Side-chain substitutions in a minibinder against a Comamonas blue light sensor protein

The surface that the binder covered on the Comamonas blue light sensor protein took in one face of a helix, the strands beside it, several loops and the C-terminal tail of the modelled chain. It offered a mixture of aromatic, aliphatic and charged side chains.

Target sequence: MKHLLGCFLYHSEIASDASTSCVADITRVSRRFNEAHGITGILIFDGQRFVQYMEGPQQQVIALAKKISLDNRHTNFTAQHEARGITSRLFSGWTMAYLSVEDAEPLAQMWVVDGDAAMSCLQQLLPMLDAA

Starting sequence of the 87-residue minibinder: MTAEQKFLKELLEAIKSKEARKEIIKTATLLAKIFIAQIKLNIALQARSDDKEKQENHENLITAYKAMIAFALRTIAITREYERSQQ

Computed backbone of the complex, before any changes:
Amino acid sequence: MKHLLGCFLYHSEIASDASTSCVADITRVSRRFNEAHGITGILIFDGQRFVQYMEGPQQQVIALAKKISLDNRHTNFTAQHEARGITSRLFSGWTMAYLSVEDAEPLAQMWVVDGDAAMSCLQQLLPMLDAA
Amino acid sequence: MTAEQKFLKELLEAIKSKEARKEIIKTATLLAKIFIAQIKLNIALQARSDDKEKQENHENLITAYKAMIAFALRTIAITREYERSQQ
Repeated sequence: MKHLLGCFLYHSEIASDASTSCVADITRVSRRFNEAHGITGILIFDGQRFVQYMEGPQQQVIALAKKISLDNRHTNFTAQHEARGITSRLFSGWTMAYLSVEDAEPLAQMWVVDGDAAMSCLQQLLPMLDAA
Repeated sequence: MTAEQKFLKELLEAIKSKEARKEIIKTATLLAKIFIAQIKLNIALQARSDDKEKQENHENLITAYKAMIAFALRTIAITREYERSQQ
């Protein structure tokens, strides 16, 4: 049995008509789904913006990214990075993280980068997060 | 109209005051940190529980605290967006 690993990074904004309770619901459903399908990564929310990095079996990551792009609970979905055939994972599981607002909107810096620069920005952000 | 929608309508009026914006951001930041701490506590208690009903109760509390955090963060984001529009 051969699995190619892939990854996907995107940003988006919570829809103006979406309830903030949808963030908690997304987290619960996503954790169950991702655990069942071997997807690891992180979803970050700062009160307006989402950033998610996800990794796992390549076909599962691609399918999930498409499903997420069609979700009406967020808007302005923008793919920032995609890689196929990656050699290792960055995360051991999937989790939701919150970005402290004392950090002067560091998630906004993700909006202006893509590709390897977006991945570098994500990795610099990780120590600042409150994972829960 | 939901309680969240009613709060947001009142928030948009209140944040016209610079002093109110400072207090709102301070208070919501503190609440978000308190709720994060409650999530961490409930995760630890859930991991120690061998009772399925207790595990489900901890999961429900974690979900509720996540919703409260999202609400606090949204409040801050709206407040900061208004502040930027004034500069």

At the start, binder helix 3 ran across target Thr20, Val23, Phe45, Gly47 and Tyr98. Helix 2 lay against target Val101, Glu102 and the tail, while helix 1 reached target Ser19 and Thr20. Binding was never measured, and every structure and outcome here came from computational prediction. Each candidate was made from, and compared with, the best design so far, called the template. All substitutions were in the binder.

1. Phe71Thr was predicted to impair binding severely. Phe71, on helix 3, only grazed target Thr20, yet with threonine there the binder could not be placed reliably. So slight a contact did not explain the loss; possibly the large hydrophobic ring also supported the binder's own fold.

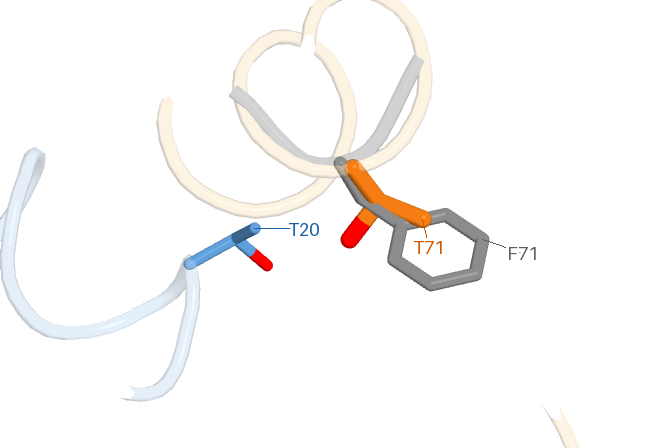
Phe71Thr overlaid on the template's pose near target Thr20, with the old side chain gray, the new one orange and target residues blue. Each close-up shows one of several predicted models, with close polar atoms joined by dashes; the description keeps to bonds found in a majority of the models.

2. Ala77Ser was expected to hurt badly. The alanine methyl on helix 3 had rested on target Gly47, and the serine variant had no dependable binding pose. Glycine lets a partner come right up to the backbone, where there may have been neither room nor a hydrogen-bond partner for a hydroxyl.

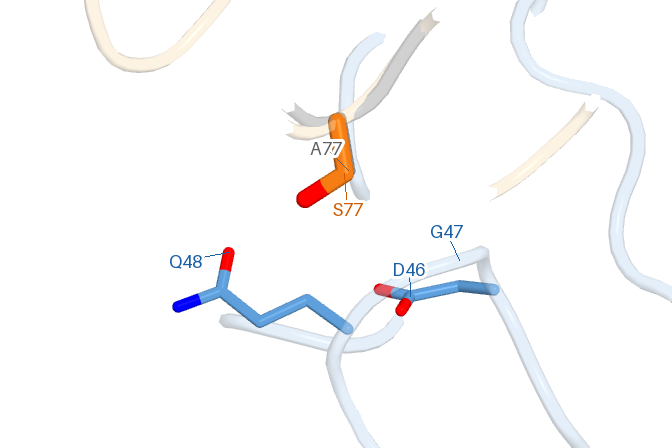
Ala77Ser overlaid on the template's pose beside target Asp46, Gly47 and Gln48.

3. Ile36Met, on helix 2, was predicted to impair binding greatly. Isoleucine had leaned against Asp130 in the target's tail, whereas methionine left the docking uncertain. Both are hydrophobic, so the cost may have come from trading a firmly shaped side chain for a flexible one.

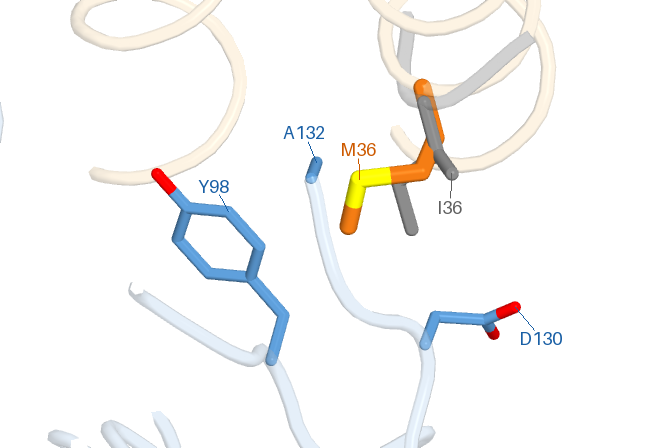
Ile36Met overlaid on the template's pose among target Tyr98, Asp130 and Ala132.

4. Glu59Asp/Ile69Trp was predicted to improve binding greatly, and this candidate replaced the starting design as the template. On helix 3, Ile69 had touched only target Tyr98, while tryptophan spread across target Phe45, Met96 and Tyr98. Glu59 had brushed target Arg28, and the shorter aspartate made no lasting contact. The surrounding packing shifted too: binder Ile36 traded target Asp130 for Tyr98, which binder Ile39 also gained and Leu73 lost, and binder Ile43 reached target Ala132. A broad indole covering a hydrophobic patch was a plausible explanation, although the two substitutions were not separated here.

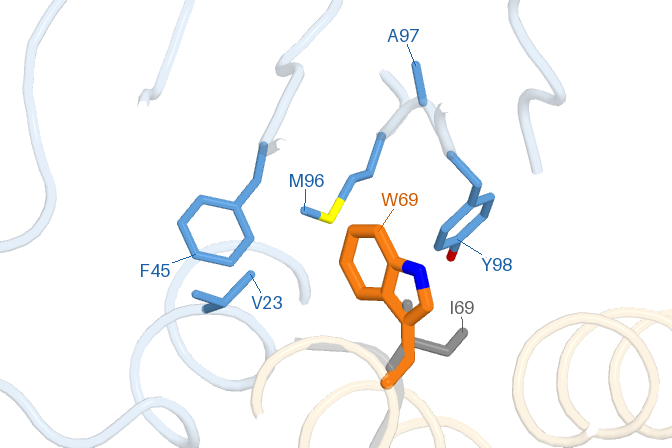
Ile69Trp with target Val23, Phe45, Met96, Ala97 and Tyr98.

5. With Glu4Leu, binding was predicted to be severely impaired. The glutamate on helix 1 had hydrogen-bonded to target Ser19 and Thr20, including the Thr20 backbone, and without it no convincing complex emerged. A leucine side chain cannot accept hydrogen bonds, so the substitution probably released a polar anchor at the start of the target's helix.

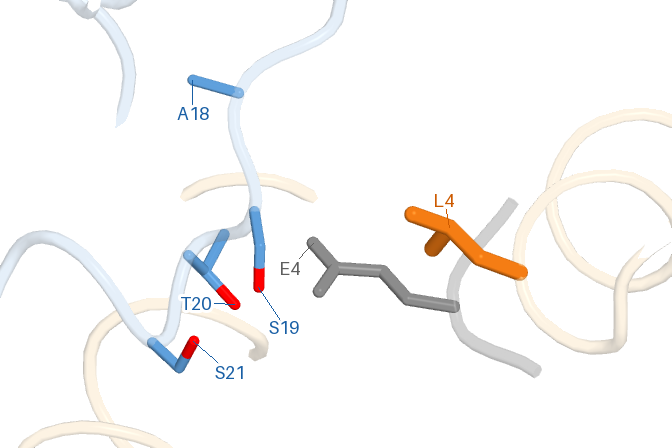
Glu4Leu overlaid on the template's pose beside target Ala18, Ser19, Thr20 and Ser21.

6. Phe71Asn/Arg80Leu, both on helix 3, was expected to hurt a great deal. Phe71 lay against target Thr20 in this template, and asparagine scarcely reached it. Arg80 had donated a hydrogen bond to the backbone of target Val101, whereas leucine found no regular partner. Binder Arg74 also lost target Ile14, and binder Lys40 replaced Ile43 against target Ala132. Either the lost packing or the lost hydrogen bond could have been responsible.

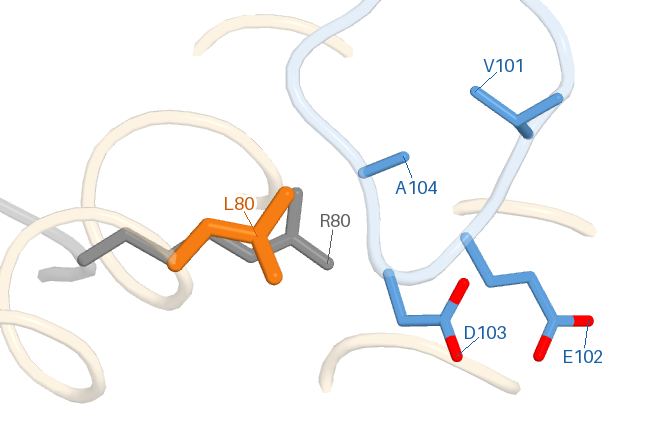
Arg80Leu beside target Val101, Glu102, Asp103 and Ala104.

7. Glu4Ser/Leu73Arg was predicted to impair binding. Serine, with its shorter reach, only skimmed target Asp17, Ala18 and Ser19 and kept none of the glutamate's hydrogen bonds. On helix 3, Leu73 had packed against target Asp46 and Val101, while arginine instead hydrogen-bonded to the Asp46 backbone. Binder Phe71 also came off target Thr20. The new bond apparently did not repay these losses, but the cost could not be divided between the substitutions.

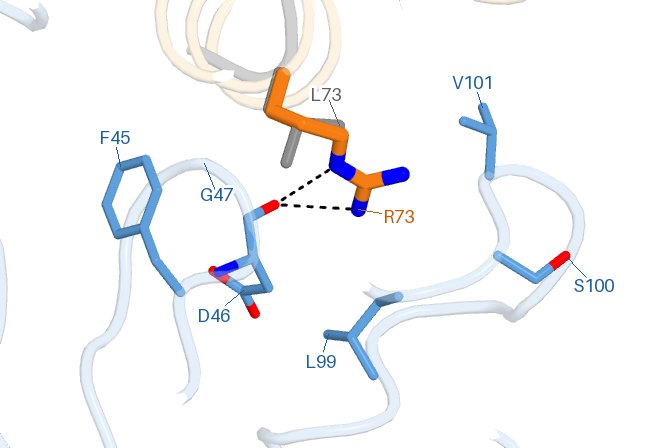
Leu73Arg with target Phe45, Asp46, Gly47 and Val101.

8. Arg74Leu was expected to hurt severely. This helix 3 arginine had lain against target Ile14 and Thr20 and hydrogen-bonded to the backbone of target Gly47. Leucine still touched Thr20 and Gly47 but lost both Ile14 and the hydrogen bond. The site seemed to use both parts of arginine, its long aliphatic stem and its polar tip.

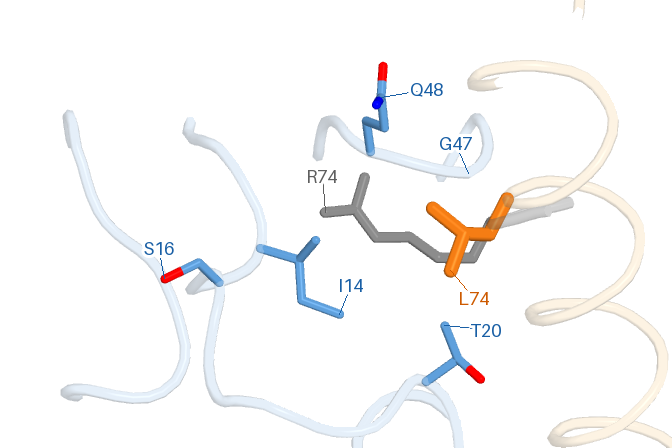
Arg74Leu among target Ile14, Ser16, Thr20, Gly47 and Gln48.

9. The helix 2 pair Thr29Ile/Ile39Val was predicted to impair binding greatly. Thr29 had contacted target Val101, and Ile39 target Tyr98, but the variant's position on the target was uncertain. Extra bulk and a lost hydroxyl at one site, or shortened reach at the other, might have disturbed the fit; the contacts could not say which.

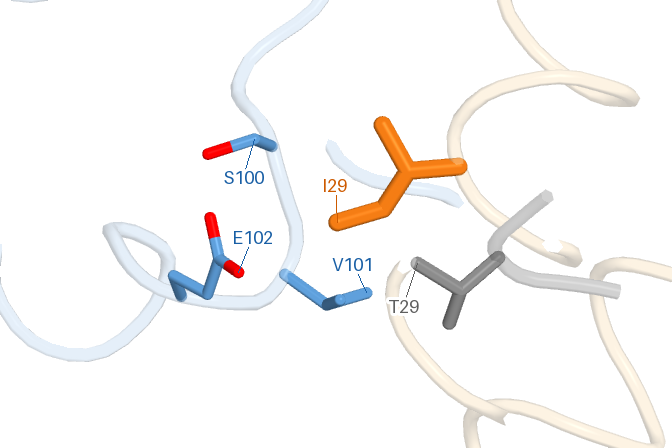
Thr29Ile beside target Ser100, Val101 and Glu102.

10. Phe71Val was expected to hurt. Valine kept the contact with target Thr20, but binder Trp69 and Ala70 both lost their packing against target Phe45. Taken with the threonine and asparagine variants, this suggested that the large ring helped to seat helix 3, with effects beyond its own contact.

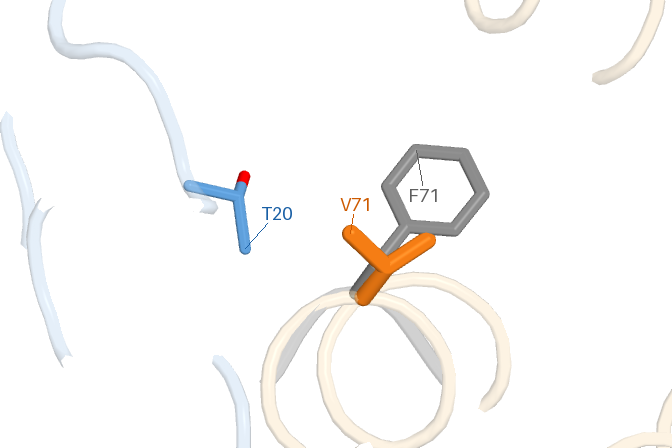
Phe71Val next to target Thr20.

11. For Trp69Phe, the prediction was greatly impaired binding. Tryptophan had bridged target Phe45, Met96 and Tyr98, and phenylalanine gave no trustworthy pose. Aromatic character alone was apparently insufficient. Because the starting design had docked with isoleucine here, shape probably mattered as well as size.

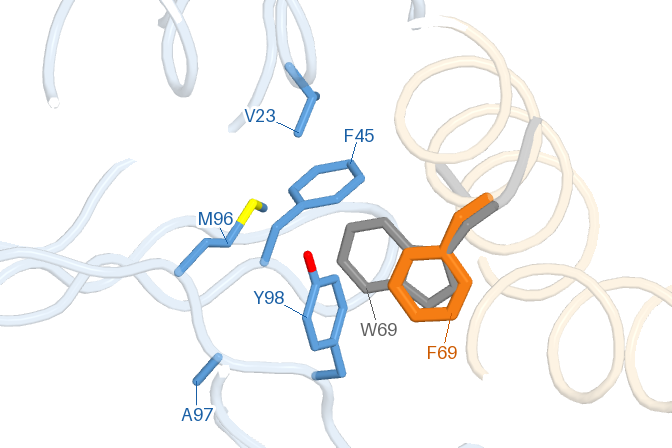
Trp69Phe overlaid on the template's pose with target Val23, Phe45, Met96 and Tyr98.

12. Lys66Thr was expected to help greatly and was carried into the template. The lysine on helix 3 had touched only target Ala24, whereas threonine nestled among target Val23, Ala24, Thr27 and Met96. A compact, uncharged side chain probably suited this largely nonpolar spot better than a long, charged one. Helix 2 gained contacts from Ala32 to target Tyr98 and from Ile36 to target Asp130 and Ala131. The losses, including the salt bridge from binder Lys33 to target Glu102 and the packing of binder Thr29 against target Val101, were apparently affordable.

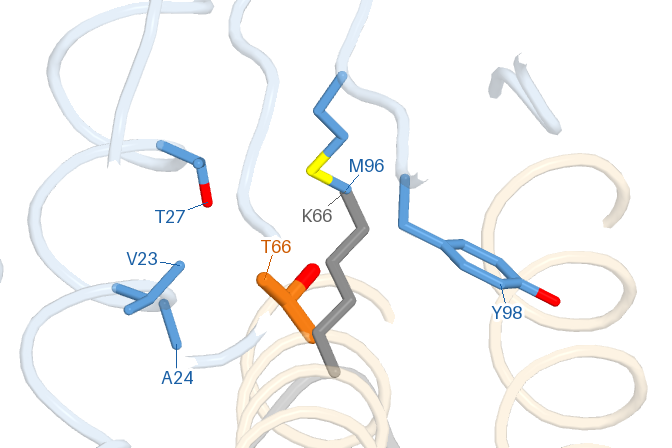
Lys66Thr among target Val23, Ala24, Thr27, Met96 and Tyr98.

13. Glu81Asn was predicted to leave binding essentially unchanged and was not kept. The glutamate on helix 3 had no persistent target contact. Asparagine hydrogen-bonded to target Gln48, and binder Thr63 gained packing against target Arg28. A hydrogen bond at the rim competes with water, which may be why it brought no clear benefit.

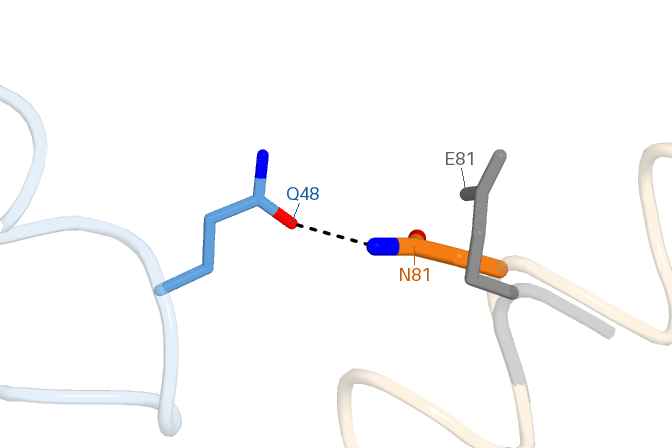
Glu81Asn next to target Gln48.

14. Ile36Phe was predicted to improve binding, and the candidate became the template. Isoleucine had by now contacted target Tyr98, Asp130, Ala131 and Ala132; phenylalanine kept these and added Met96. Binder Lys33, Ile43 and Phe71 gained packing against target Ser100, Ala132 and Thr20, respectively. In exchange, binder Trp69 gave up target Met96 and Ala97, and binder Lys40 lost a hydrogen bond to the target Ala131 backbone. A rigid ring seemed to fill the space between strand and tail in a way that flexible methionine, tried on an earlier template, had not.

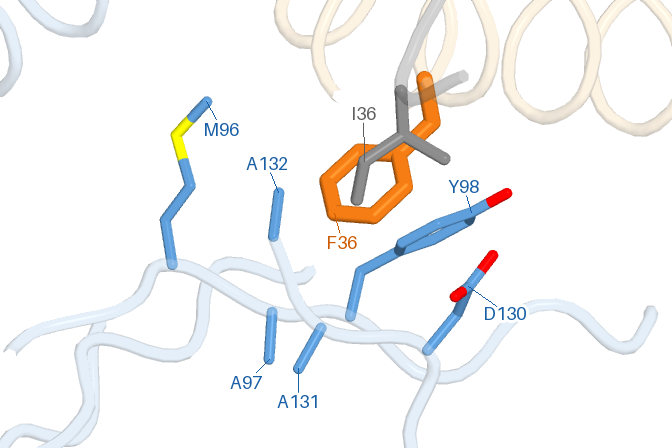
Ile36Phe with target Met96, Tyr98, Asp130, Ala131 and Ala132.

15. Asp59Glu/Asn60Asp, on helix 3, was expected neither to help nor to hurt, so the template stood. Asp59 had come to form salt bridges with target Arg28, Arg31 and Arg32; glutamate kept only the Arg31 bridge, while still lying against Arg28. Position 60 exchanged a hydrogen bond to target Arg28 for a salt bridge, and binder Lys33 lost its backbone hydrogen bond to target Tyr98. The flexible arginines appeared to accept either arrangement of charge.

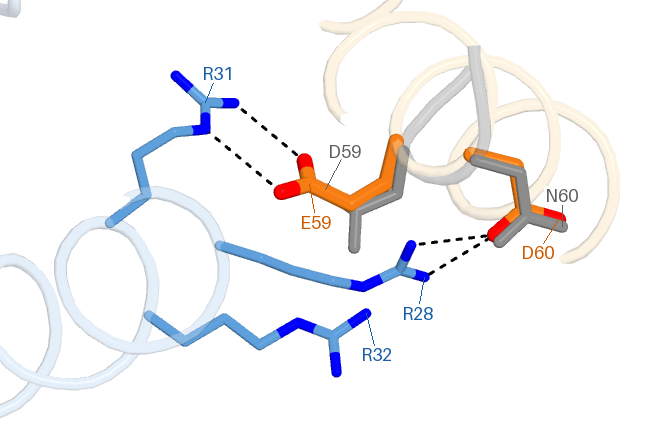
Asp59Glu/Asn60Asp facing target Arg28, Arg31 and Arg32.

16. Lys33Ser/Asn60Gln left predicted binding about the same and was not carried forward. Serine lost the lysine's packing against target Ser100 but preserved the backbone hydrogen bond to target Tyr98. Glutamine dropped the asparagine's hydrogen bond to target Arg28. Binder Gln46 and Asp59 also lost their polar links to target Arg31, and binder Thr63 left target Ala24. These mostly peripheral contacts seemed to contribute little on balance.

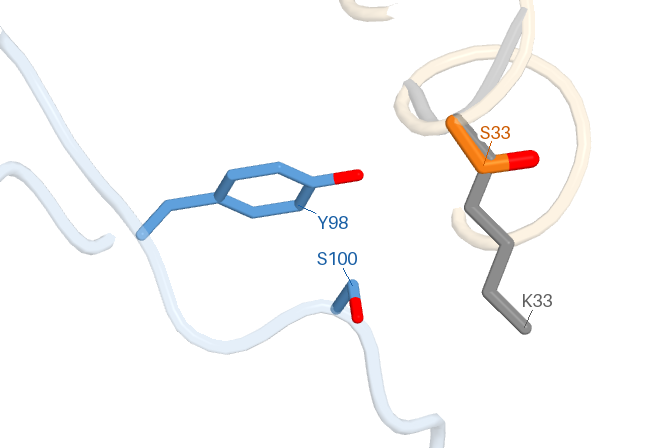
Lys33Ser beside target Tyr98 and Ser100.

17. Asn60Asp/Trp69Ile was predicted to impair binding. Aspartate again replaced the hydrogen bond to target Arg28 with a salt bridge, while isoleucine held target Tyr98 but lost the tryptophan's contact with Phe45. Binder Ile25 and Thr29 came away from target Glu102, and binder Lys33 lost its backbone bond to Tyr98, although binder Ile76 and Arg80 gained packing against target Val101. Since Asn60Asp had been tolerated in candidate 15, the missing indole was the likelier cause, though neither candidate isolated a substitution.

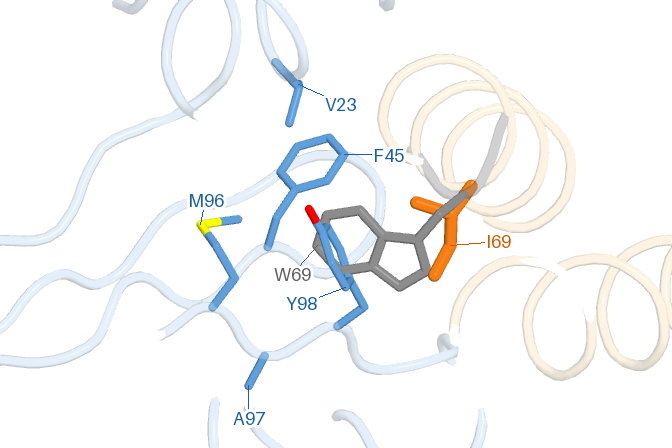
Trp69Ile with target Val23, Phe45, Met96, Ala97 and Tyr98.

The best design overall was candidate 14, which carried Ile36Phe/Glu59Asp/Lys66Thr/Ile69Trp. Its interface was modelled with confidence, and it was predicted to bind far better than the starting design.

Final sequence: MTAEQKFLKELLEAIKSKEARKEIIKTATLLAKIFFAQIKLNIALQARSDDKEKQENHDNLITAYTAMWAFALRTIAITREYERSQQ

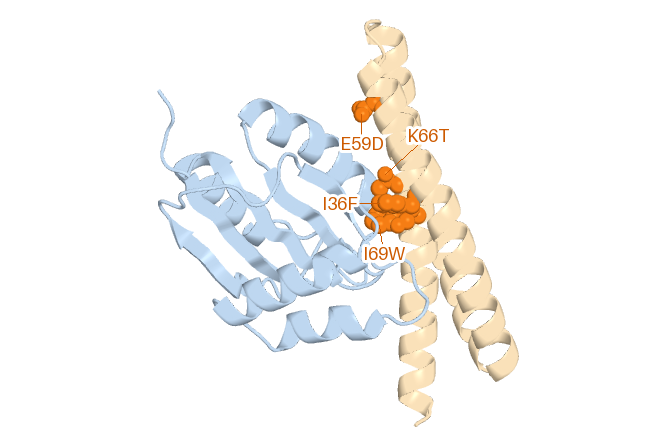
The whole final complex, with the target pale blue, the binder pale orange and the side chains that differ from the start as orange spheres.

The predictions favored a binder that covered the target's hydrophobic patch of Val23, Phe45, Met96 and Tyr98 with well-fitted side chains: tryptophan at 69, a compact threonine at 66, and phenylalanine at 36 spanning the gap to the target's tail. Around that centre they favored keeping a large ring at binder position 71 and a small alanine at 77. They also favored two polar anchors, binder Glu4 at target Ser19 and Thr20, and binder Arg74 at the target Gly47 backbone. Binder Thr29, Ile39, Leu73 and Arg80 seemed worth keeping, though each was changed only as part of a pair.

Binder positions 33, 59, 60 and 81 tolerated the polar exchanges tried, and extra hydrogen bonds or rearranged salt bridges there brought no clear predicted gain. The changes to avoid were leucine in place of a polar anchor, smaller side chains at 69 or 71, a flexible methionine at 36, a long charged lysine at 66, and even an added hydroxyl at 77.